Engineer: The target is a YdaT family toxin protein from Klebsiella, possibly a single domain of it: MDINSVANDLLTYTARHGWKVITTEIAERYVAAAAGELLEPVVDEVSLKRNSTRLYRVFSSIHGQRYRKKAAELVSYVAAALVDLDRQHNGAGDLVATGLRECAEAHTAALMNAPAEVLVREVLEAIESLAAYLPLGGPNVQIVRG

The starting design is a 90-residue minibinder: MPGLSERELVIRRRMIEDGLASGIRDDDFIREAVANPELRSFGEELIEYAEAEQAEEEDEEEDPEEDFRAYLLTELDRVREQLREARRRR

This is the structural model for those sequences.
Amino acid sequence: MDINSVANDLLTYTARHGWKVITTEIAERYVAAAAGELLEPVVDEVSLKRNSTRLYRVFSSIHGQRYRKKAAELVSYVAAALVDLDRQHNGAGDLVATGLRECAEAHTAALMNAPAEVLVREVLEAIESLAAYLPLGGPNVQIVRG
Amino acid sequence: MPGLSERELVIRRRMIEDGLASGIRDDDFIREAVANPELRSFGEELIEYAEAEQAEEEDEEEDPEEDFRAYLLTELDRVREQLREARRRR
């Protein structure tokens, strides 16, 4: 397991997505394994911030001998969290691919002068596929079905 | 790094190499990066580093100069790798 590669992947991930989710995933694995005292359970914003700060300092400075030792202790948990989160983001990519396909079908139905009931169905399916991007617990898009 | 051009990577690499060679202090290095518009994203990253360093009070046996040097060396490796990747795409 290459610490340099994992450090680069972690810092790339956090630049795109922030620290909250990946810090939580790493800390859960580390604490569940009873691996040591470098990270603590995430129970509030303070413990989250302490964990994310420690991860940042360790993996941003791996050329230091002290931090390289800490990185070696953490690296497997970081790698596992990155694999799982990459899989989840691929699920989001599947939603976008579905949305693109449904929108293309709605466009096709309009271009081909499909019967009205077909056009309505295709347009509503496209709207629903786009609404699936919205976060859970966020604003609800009202879709009127006729 | 997403959003960094080859030119931005070259300027960042040069600043890091010069700072390591001269032994510049972290506060002077950060001030120079923040003042240079061509290093704006690096200046933001350096501010994040400085804030993280100040927030960590439980680490014993800290050597801030050694820690900053390790940070710069780590960032230099990332910049050099990204430059190799950018040139490989041509």

How does it sit on the target?

Analyst: It has no reliably predicted placement. Every structure and binding outcome here is computed rather than measured.

Engineer: The first round makes three replacements in the binder: A52E, E62K and Q82N. True or false: this variant would outperform the start.

Analyst: False, it is predicted to underperform. Position 52 is in helix 3, 62 in a loop and 82 in helix 4. Neither design settles into a dependable pose, so contacts cannot explain the loss.

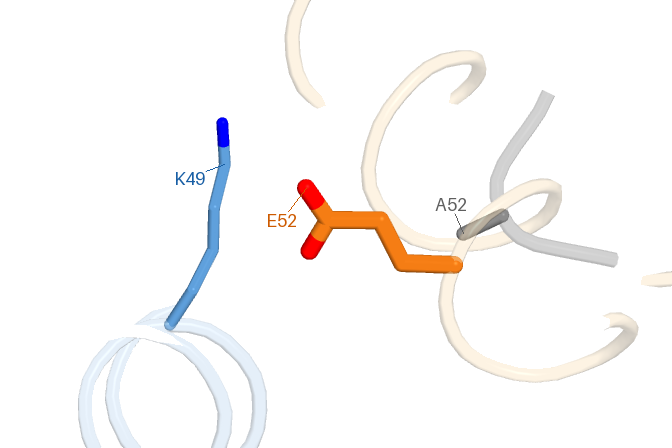
A52E near target K49, with the old binder laid onto the new pose, the old side chain gray, the new one orange and target residues blue. Throughout, dashed lines are the polar contacts of just the one model drawn; some don't hold up in repeat predictions, and the text doesn't count them.

Engineer: Would T74K strengthen the binder's grip?

Analyst: No, the predicted grip weakens. This helix 4 replacement swaps a short hydroxyl side chain for a long, positive one, but the placement remains too uncertain to say why that hurts.

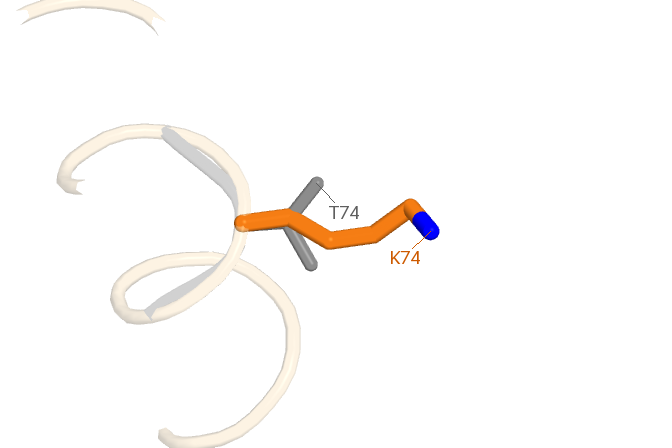
T74K, with the old binder laid onto the new pose and no target residue close enough to draw.

Engineer: Is E53M likely to gain or lose affinity?

Analyst: Likely to gain, by a large margin. A credible pose appears, with M53 on helix 3 lying against target R57. Methionine's flexible, nonpolar chain plausibly suits the hydrocarbon stretch of that arginine. This becomes the running best.

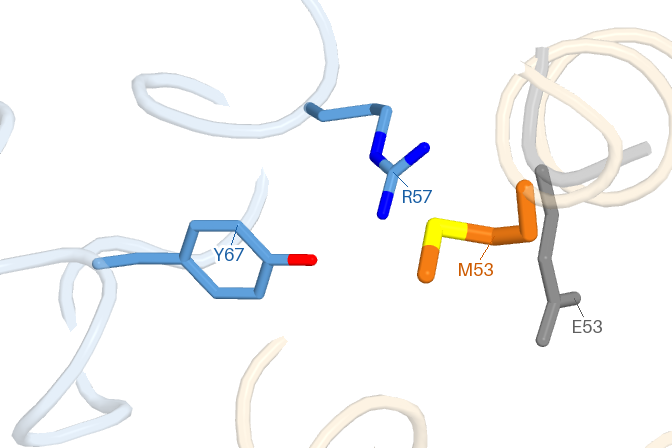
E53M with target R57 and Y67.

Engineer: True or false: adding D77P would beat the running best.

Analyst: False, it is expected to bind less well. Binder D77 hydrogen-bonds to target H63, while proline makes no lasting contact. Binder T74 also loses its bond to the H63 backbone, and binder D67 comes off target Y67. Proline lacks a backbone amide hydrogen and may distort helix 4.

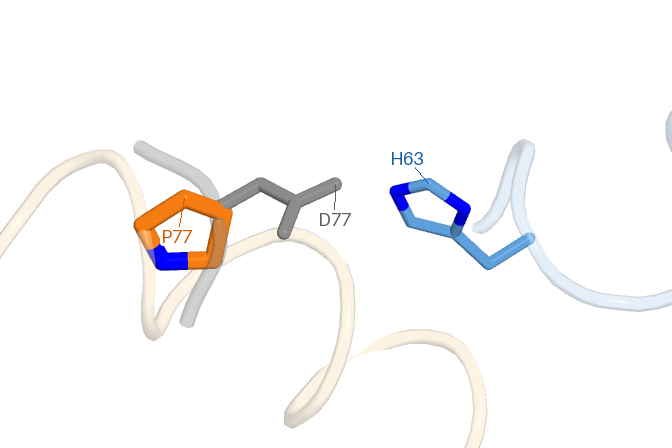
D77P with target H63.

Engineer: Would Y49V tighten the hold?

Analyst: No, modelled binding is far weaker. Y49 on helix 3 rests against target Y56, and with valine the whole placement becomes uncertain. Losing the contact between aromatic rings is a likely cause, perhaps compounded by valine's poor fit in helices.

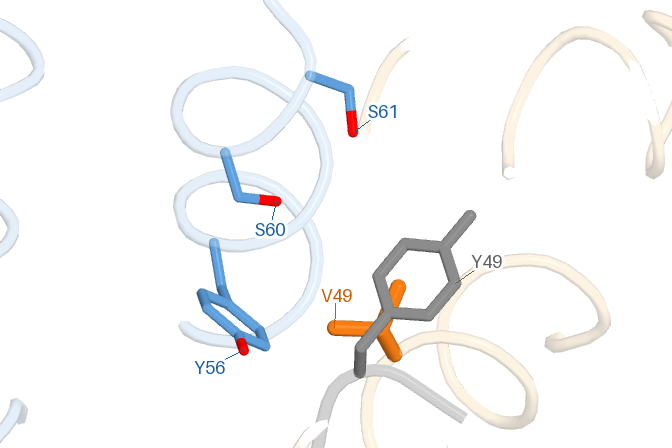
Y49V with target Y56, S60 and S61.

Engineer: Assess Y49A: is it likely to gain or lose affinity?

Analyst: Likely to lose, though less than with valine. Alanine still touches target Y56 but offers much less surface than tyrosine. Size alone cannot explain the order, and alanine's preference for helices may soften the loss.

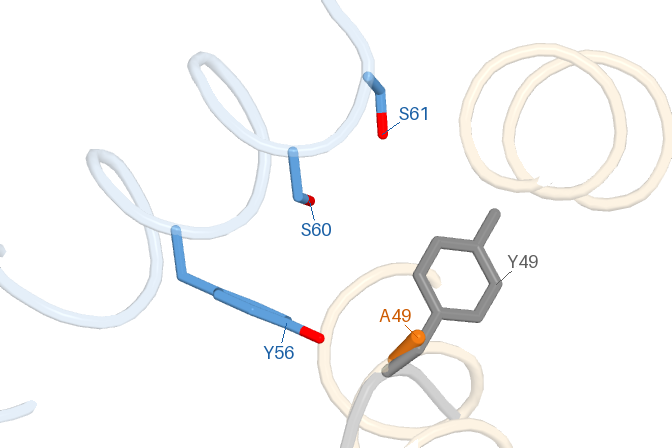
Y49A with target Y56, S60 and S61.

Engineer: True or false: Y49V, A55E and E58W together would outperform the running best.

Analyst: False, the two are predicted to tie. Here V49 meets target Y56. In the binder's loop, A55 only grazes target T53 and R57, whereas E55 hydrogen-bonds to T53. E58 has no stable partner, but the broad ring of W58 lies against target L38, R54, R57, V58, Y67 and K70. Binder T74 also picks up target S61. The loop replacements may jointly offset the valine, but none of these edits is kept.

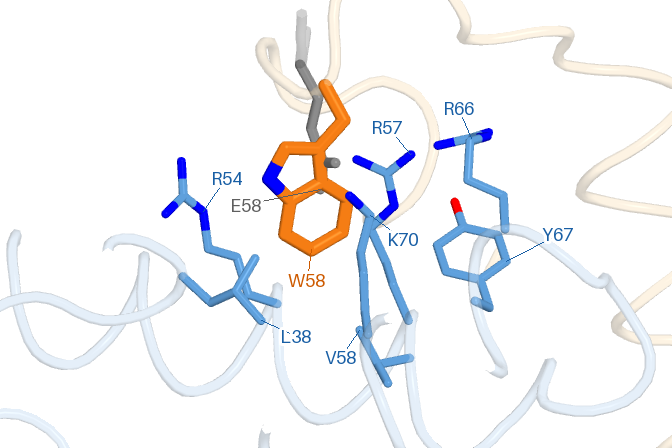
E58W with target L38, R54, R57, V58, R66, Y67 and K70.

Engineer: Would A52L strengthen binding?

Analyst: No, it weakens the computed grip. Like alanine, leucine sits against target Y56, and it adds a backbone hydrogen bond to target R57. Meanwhile, target Y67 gains contact with binder M53 and loses it with binder D67. The extra bulk may shift how helix 3 is seated.

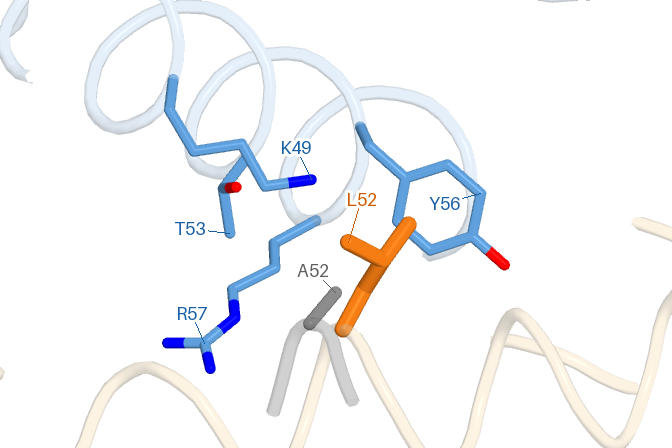
A52L with target K49, T53, Y56 and R57.

Engineer: Is affinity likely to rise or fall with E48D?

Analyst: Likely neither; predicted affinity holds. E48 on helix 3 only brushes target W19 and Y56, and the shorter aspartate brushes just Y56. Binder D67 slips off target Y67 at no evident cost. Position 48 seems peripheral, and the running best is unchanged.

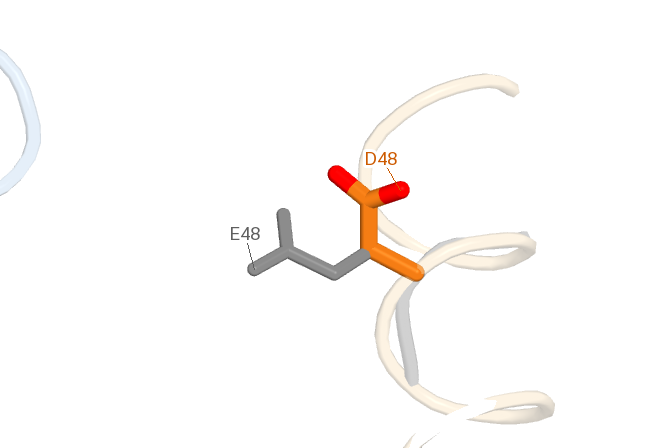
E48D, with the old binder laid onto the new pose and no target residue near enough to show.

Engineer: True or false: M53Q, E62D and D77Y would improve on the running best.

Analyst: False, the combination is predicted to do worse. Q53 hydrogen-bonds to target R57 in place of methionine's packing. Shortening binder E62 moves its salt bridge from target R57 to R66. Y77 trades the hydrogen bond to target H63 for packing against H63 and N4, and binder T74 also settles against H63. Losing methionine may matter, but this round cannot separate the three.

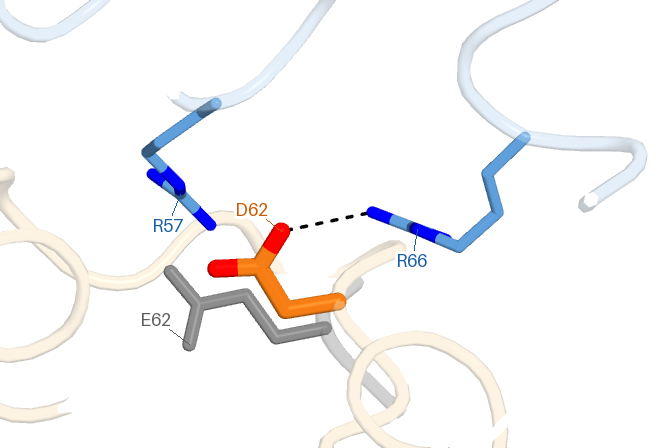
E62D with target R57 and R66, the old binder laid onto the new pose.

Engineer: Would D26M, E48Q and E81R give a firmer grip?

Analyst: Yes, predicted binding strengthens. Position 26 on helix 2 makes no sustained contact either way. Q48 skims target Y56 and no longer W19. On helix 4, R81 lightly reaches target N4, S5 and N8, where E81 has no regular partner. Binder E62 gains a salt bridge to target R66, and binder T74 gains packing with target I62. The benefit may be indirect, and no single replacement can take the credit. All three join E53M in the running best.

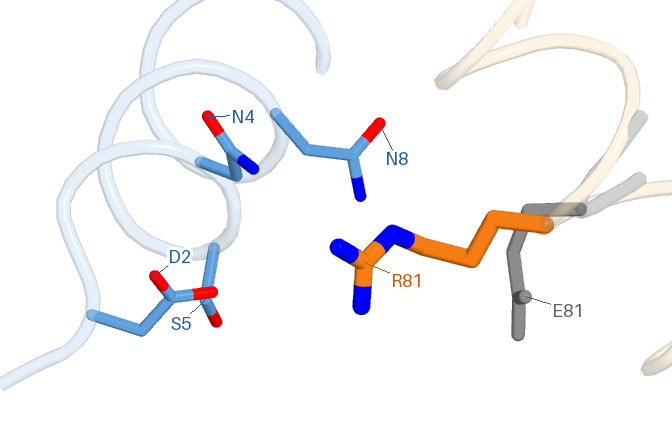
E81R with target D2, N4, S5 and N8.

Engineer: Assess whether T74F is likely to gain or lose affinity.

Analyst: Likely to lose. Threonine nestles against target S60, I62 and H63 and hydrogen-bonds to the backbone of the latter two. Phenylalanine keeps the packing and extends to target A7 and L11, but forfeits those bonds. New contacts from binder E61, A70 and R78 to target R66, H63 and N8, respectively, do not make up the loss. That suggests this target loop favors a small hydrogen-bonding partner.

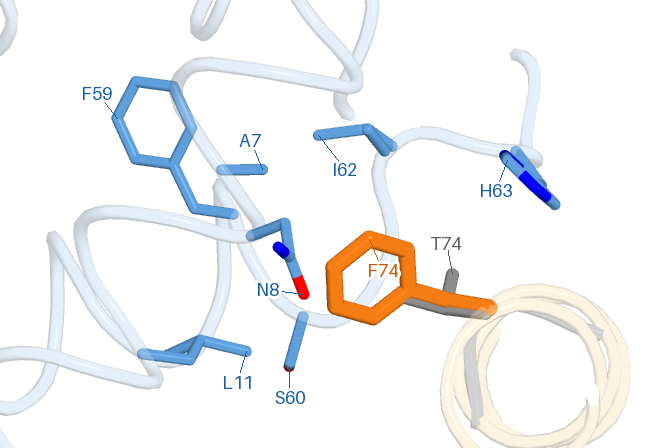
T74F with target A7, N8, L11, F59, S60, I62 and H63, the old binder laid onto the new pose.

Engineer: True or false: D67E would outperform the running best.

Analyst: False, it is predicted to fall far behind. D67 on helix 4 forms a salt bridge with target R66. Glutamate loses it and only grazes target S61 and Y67, although binder R78 gains contact with target N8. The charge is the same, so the extra methylene probably spoils the geometry.

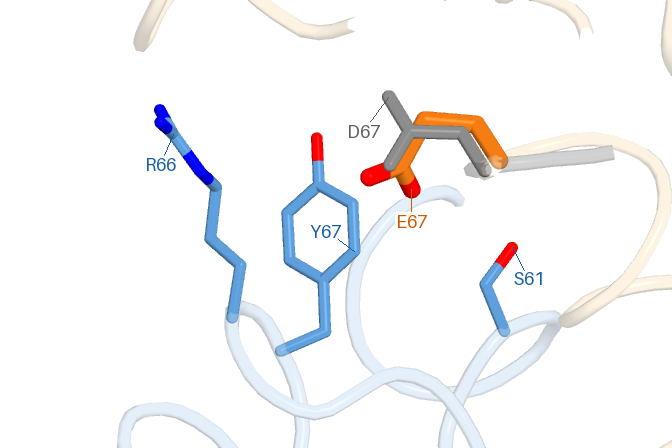
D67E with target S61, R66 and Y67.

Engineer: Would D67I, Y71H and R81S strengthen the hold?

Analyst: No, the modelled hold is far weaker. All three lie on helix 4. I67 leans on target Y67 but cannot form the salt bridge to R66. Y71 rests on target S60, whereas H71 hydrogen-bonds to its backbone. S81 retains only a faint touch on target N8, and binder A70 gains target H63. The lost bridge fits the D67E result, though the other replacements may contribute.

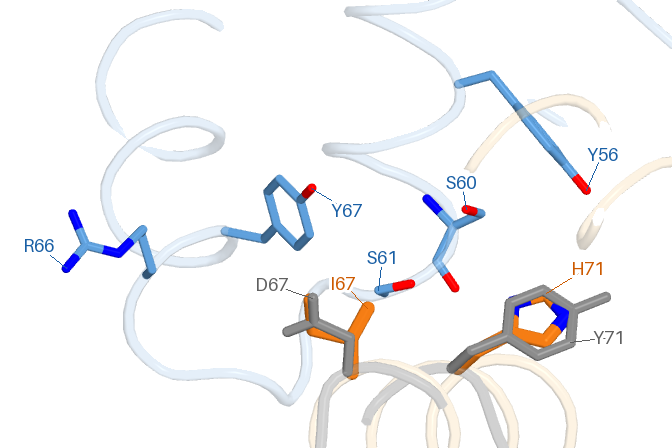
Y71H and D67I with target Y56, S60, S61, R66 and Y67.

Engineer: Is A52E on its own likely to gain or lose affinity?

Analyst: Likely to lose a great deal. A52 fits against target Y56, with a backbone hydrogen bond to R57, and with glutamate no trustworthy pose remains. Taken with the leucine result, this suggests there is little room here, even for an acid near an arginine.

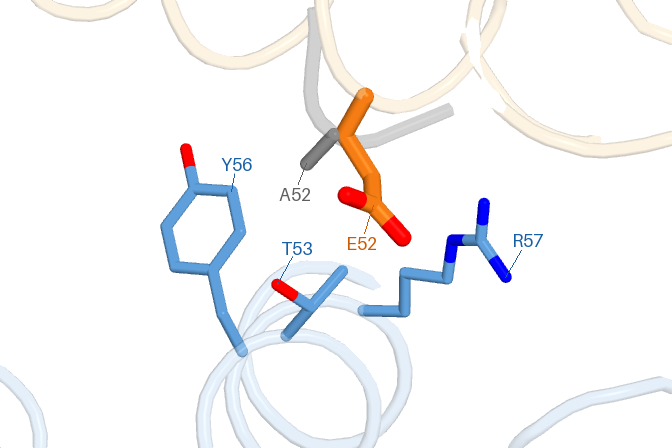
A52E with target T53, Y56 and R57, the variant laid onto the earlier design's pose.

Engineer: True or false: L73S would bind better than the running best.

Analyst: True, it is predicted to. Leucine on helix 4 simply lies against target H63, while serine keeps that contact and adds a hydrogen bond. Binder E57 gains a salt bridge to target R54, as binder E62 loses its bridge to R66 and binder T74 its packing on I62. A hydroxyl plausibly suits histidine's polar ring better. S73 is carried forward.

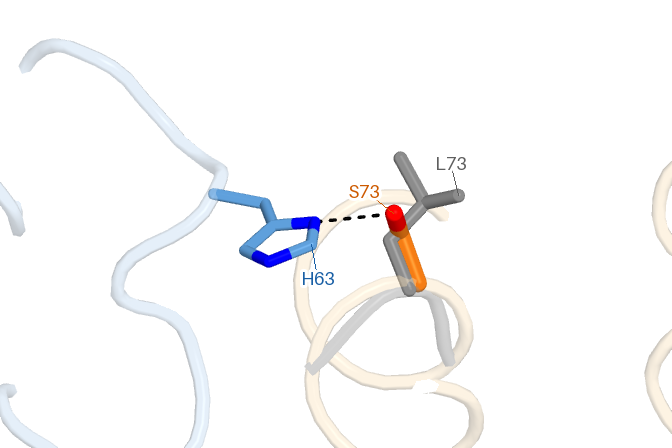
L73S with target H63, the old binder laid onto the new pose.

Engineer: Would G23Y, S73L and T74F improve the grip?

Analyst: No, computed binding drops sharply. Loop position 23 has no persistent target contact before or after. L73 gives up the hydrogen bond to target H63. F74 reaches target A7 and L11 but loses S61 and the bonds to the I62 and H63 backbone. Binder D67, R78 and R81 also lose their packing on target Y67, L11 and N8, respectively. Removing both hydroxyls probably loosens helix 4 from the target, in line with the single replacements.

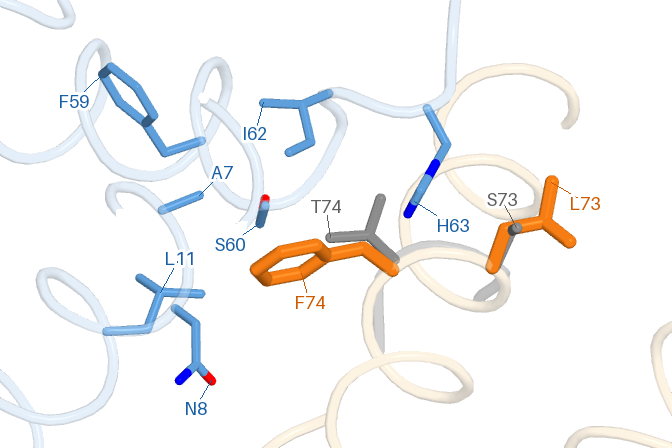
T74F and S73L with target A7, N8, L11, F59, S60, I62 and H63.

Engineer: Assess Q82A: a likely gain or loss of affinity?

Analyst: A likely gain, and it is kept. Neither residue at this helix 4 position steadily touches the target, and binder R81 loses its packing on target N8, so the contacts do not explain the result. Alanine might stabilize the helix.

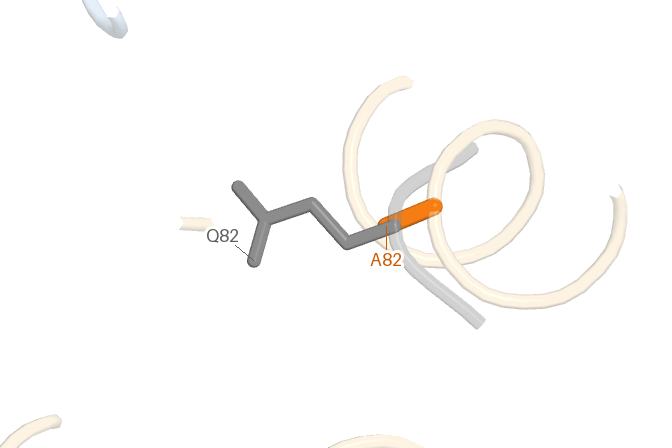
Q82A, with no target residue close enough to draw.

Engineer: Which design ranks highest overall?

Analyst: The one carrying D26M, E48Q, E53M, L73S, E81R and Q82A. It is predicted to bind far better than the start, with a confidently modelled interface. Its sequence is: MPGLSERELVIRRRMIEDGLASGIRMDDFIREAVANPELRSFGEELIQYAEAMQAEEEDEEEDPEEDFRAYLSTELDRVRRALREARRRR

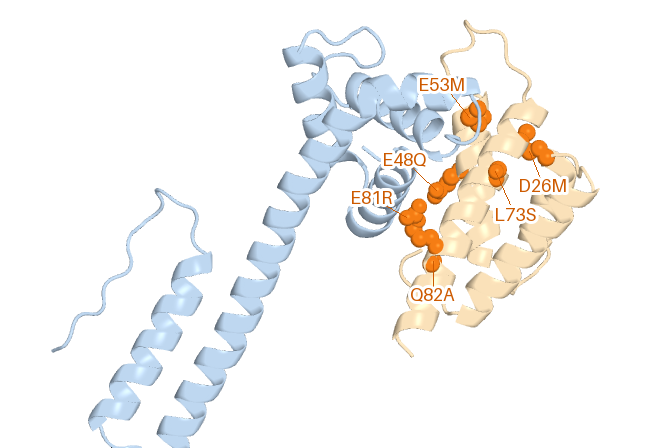
The whole final complex, with the target pale blue, the binder pale orange and the side chains that differ from the start as orange spheres.

Engineer: What does this target want from a binder?

Analyst: Against target Y56 and R57, the predictions favor close packing from helix 3: an aromatic Y49, a small A52 and a flexible, nonpolar M53. The target's basic residues pair with acids. Binder E60 bridges to R66 and K70, binder E62 to R57, and binder D67 to R66, where aspartate's short length appears important.

Along the target loop from S60 to H63, the predictions favor small hydroxyl side chains at binder positions 73 and 74, flanked by binder Y71 on S60 and binder D77 on H63. Binder R78 hydrogen-bonds to target N8 and T12 and lies against L11, and binder P2 meets target A15 and R16, though no round tests either.

They disfavor larger residues at binder position 52, removing the ring at 49 without compensation, glutamate at 67, leucine at 73, phenylalanine or lysine at 74, and proline at 77. Touching more of the target does not by itself improve predicted binding, particularly when it costs a well-placed hydrogen bond.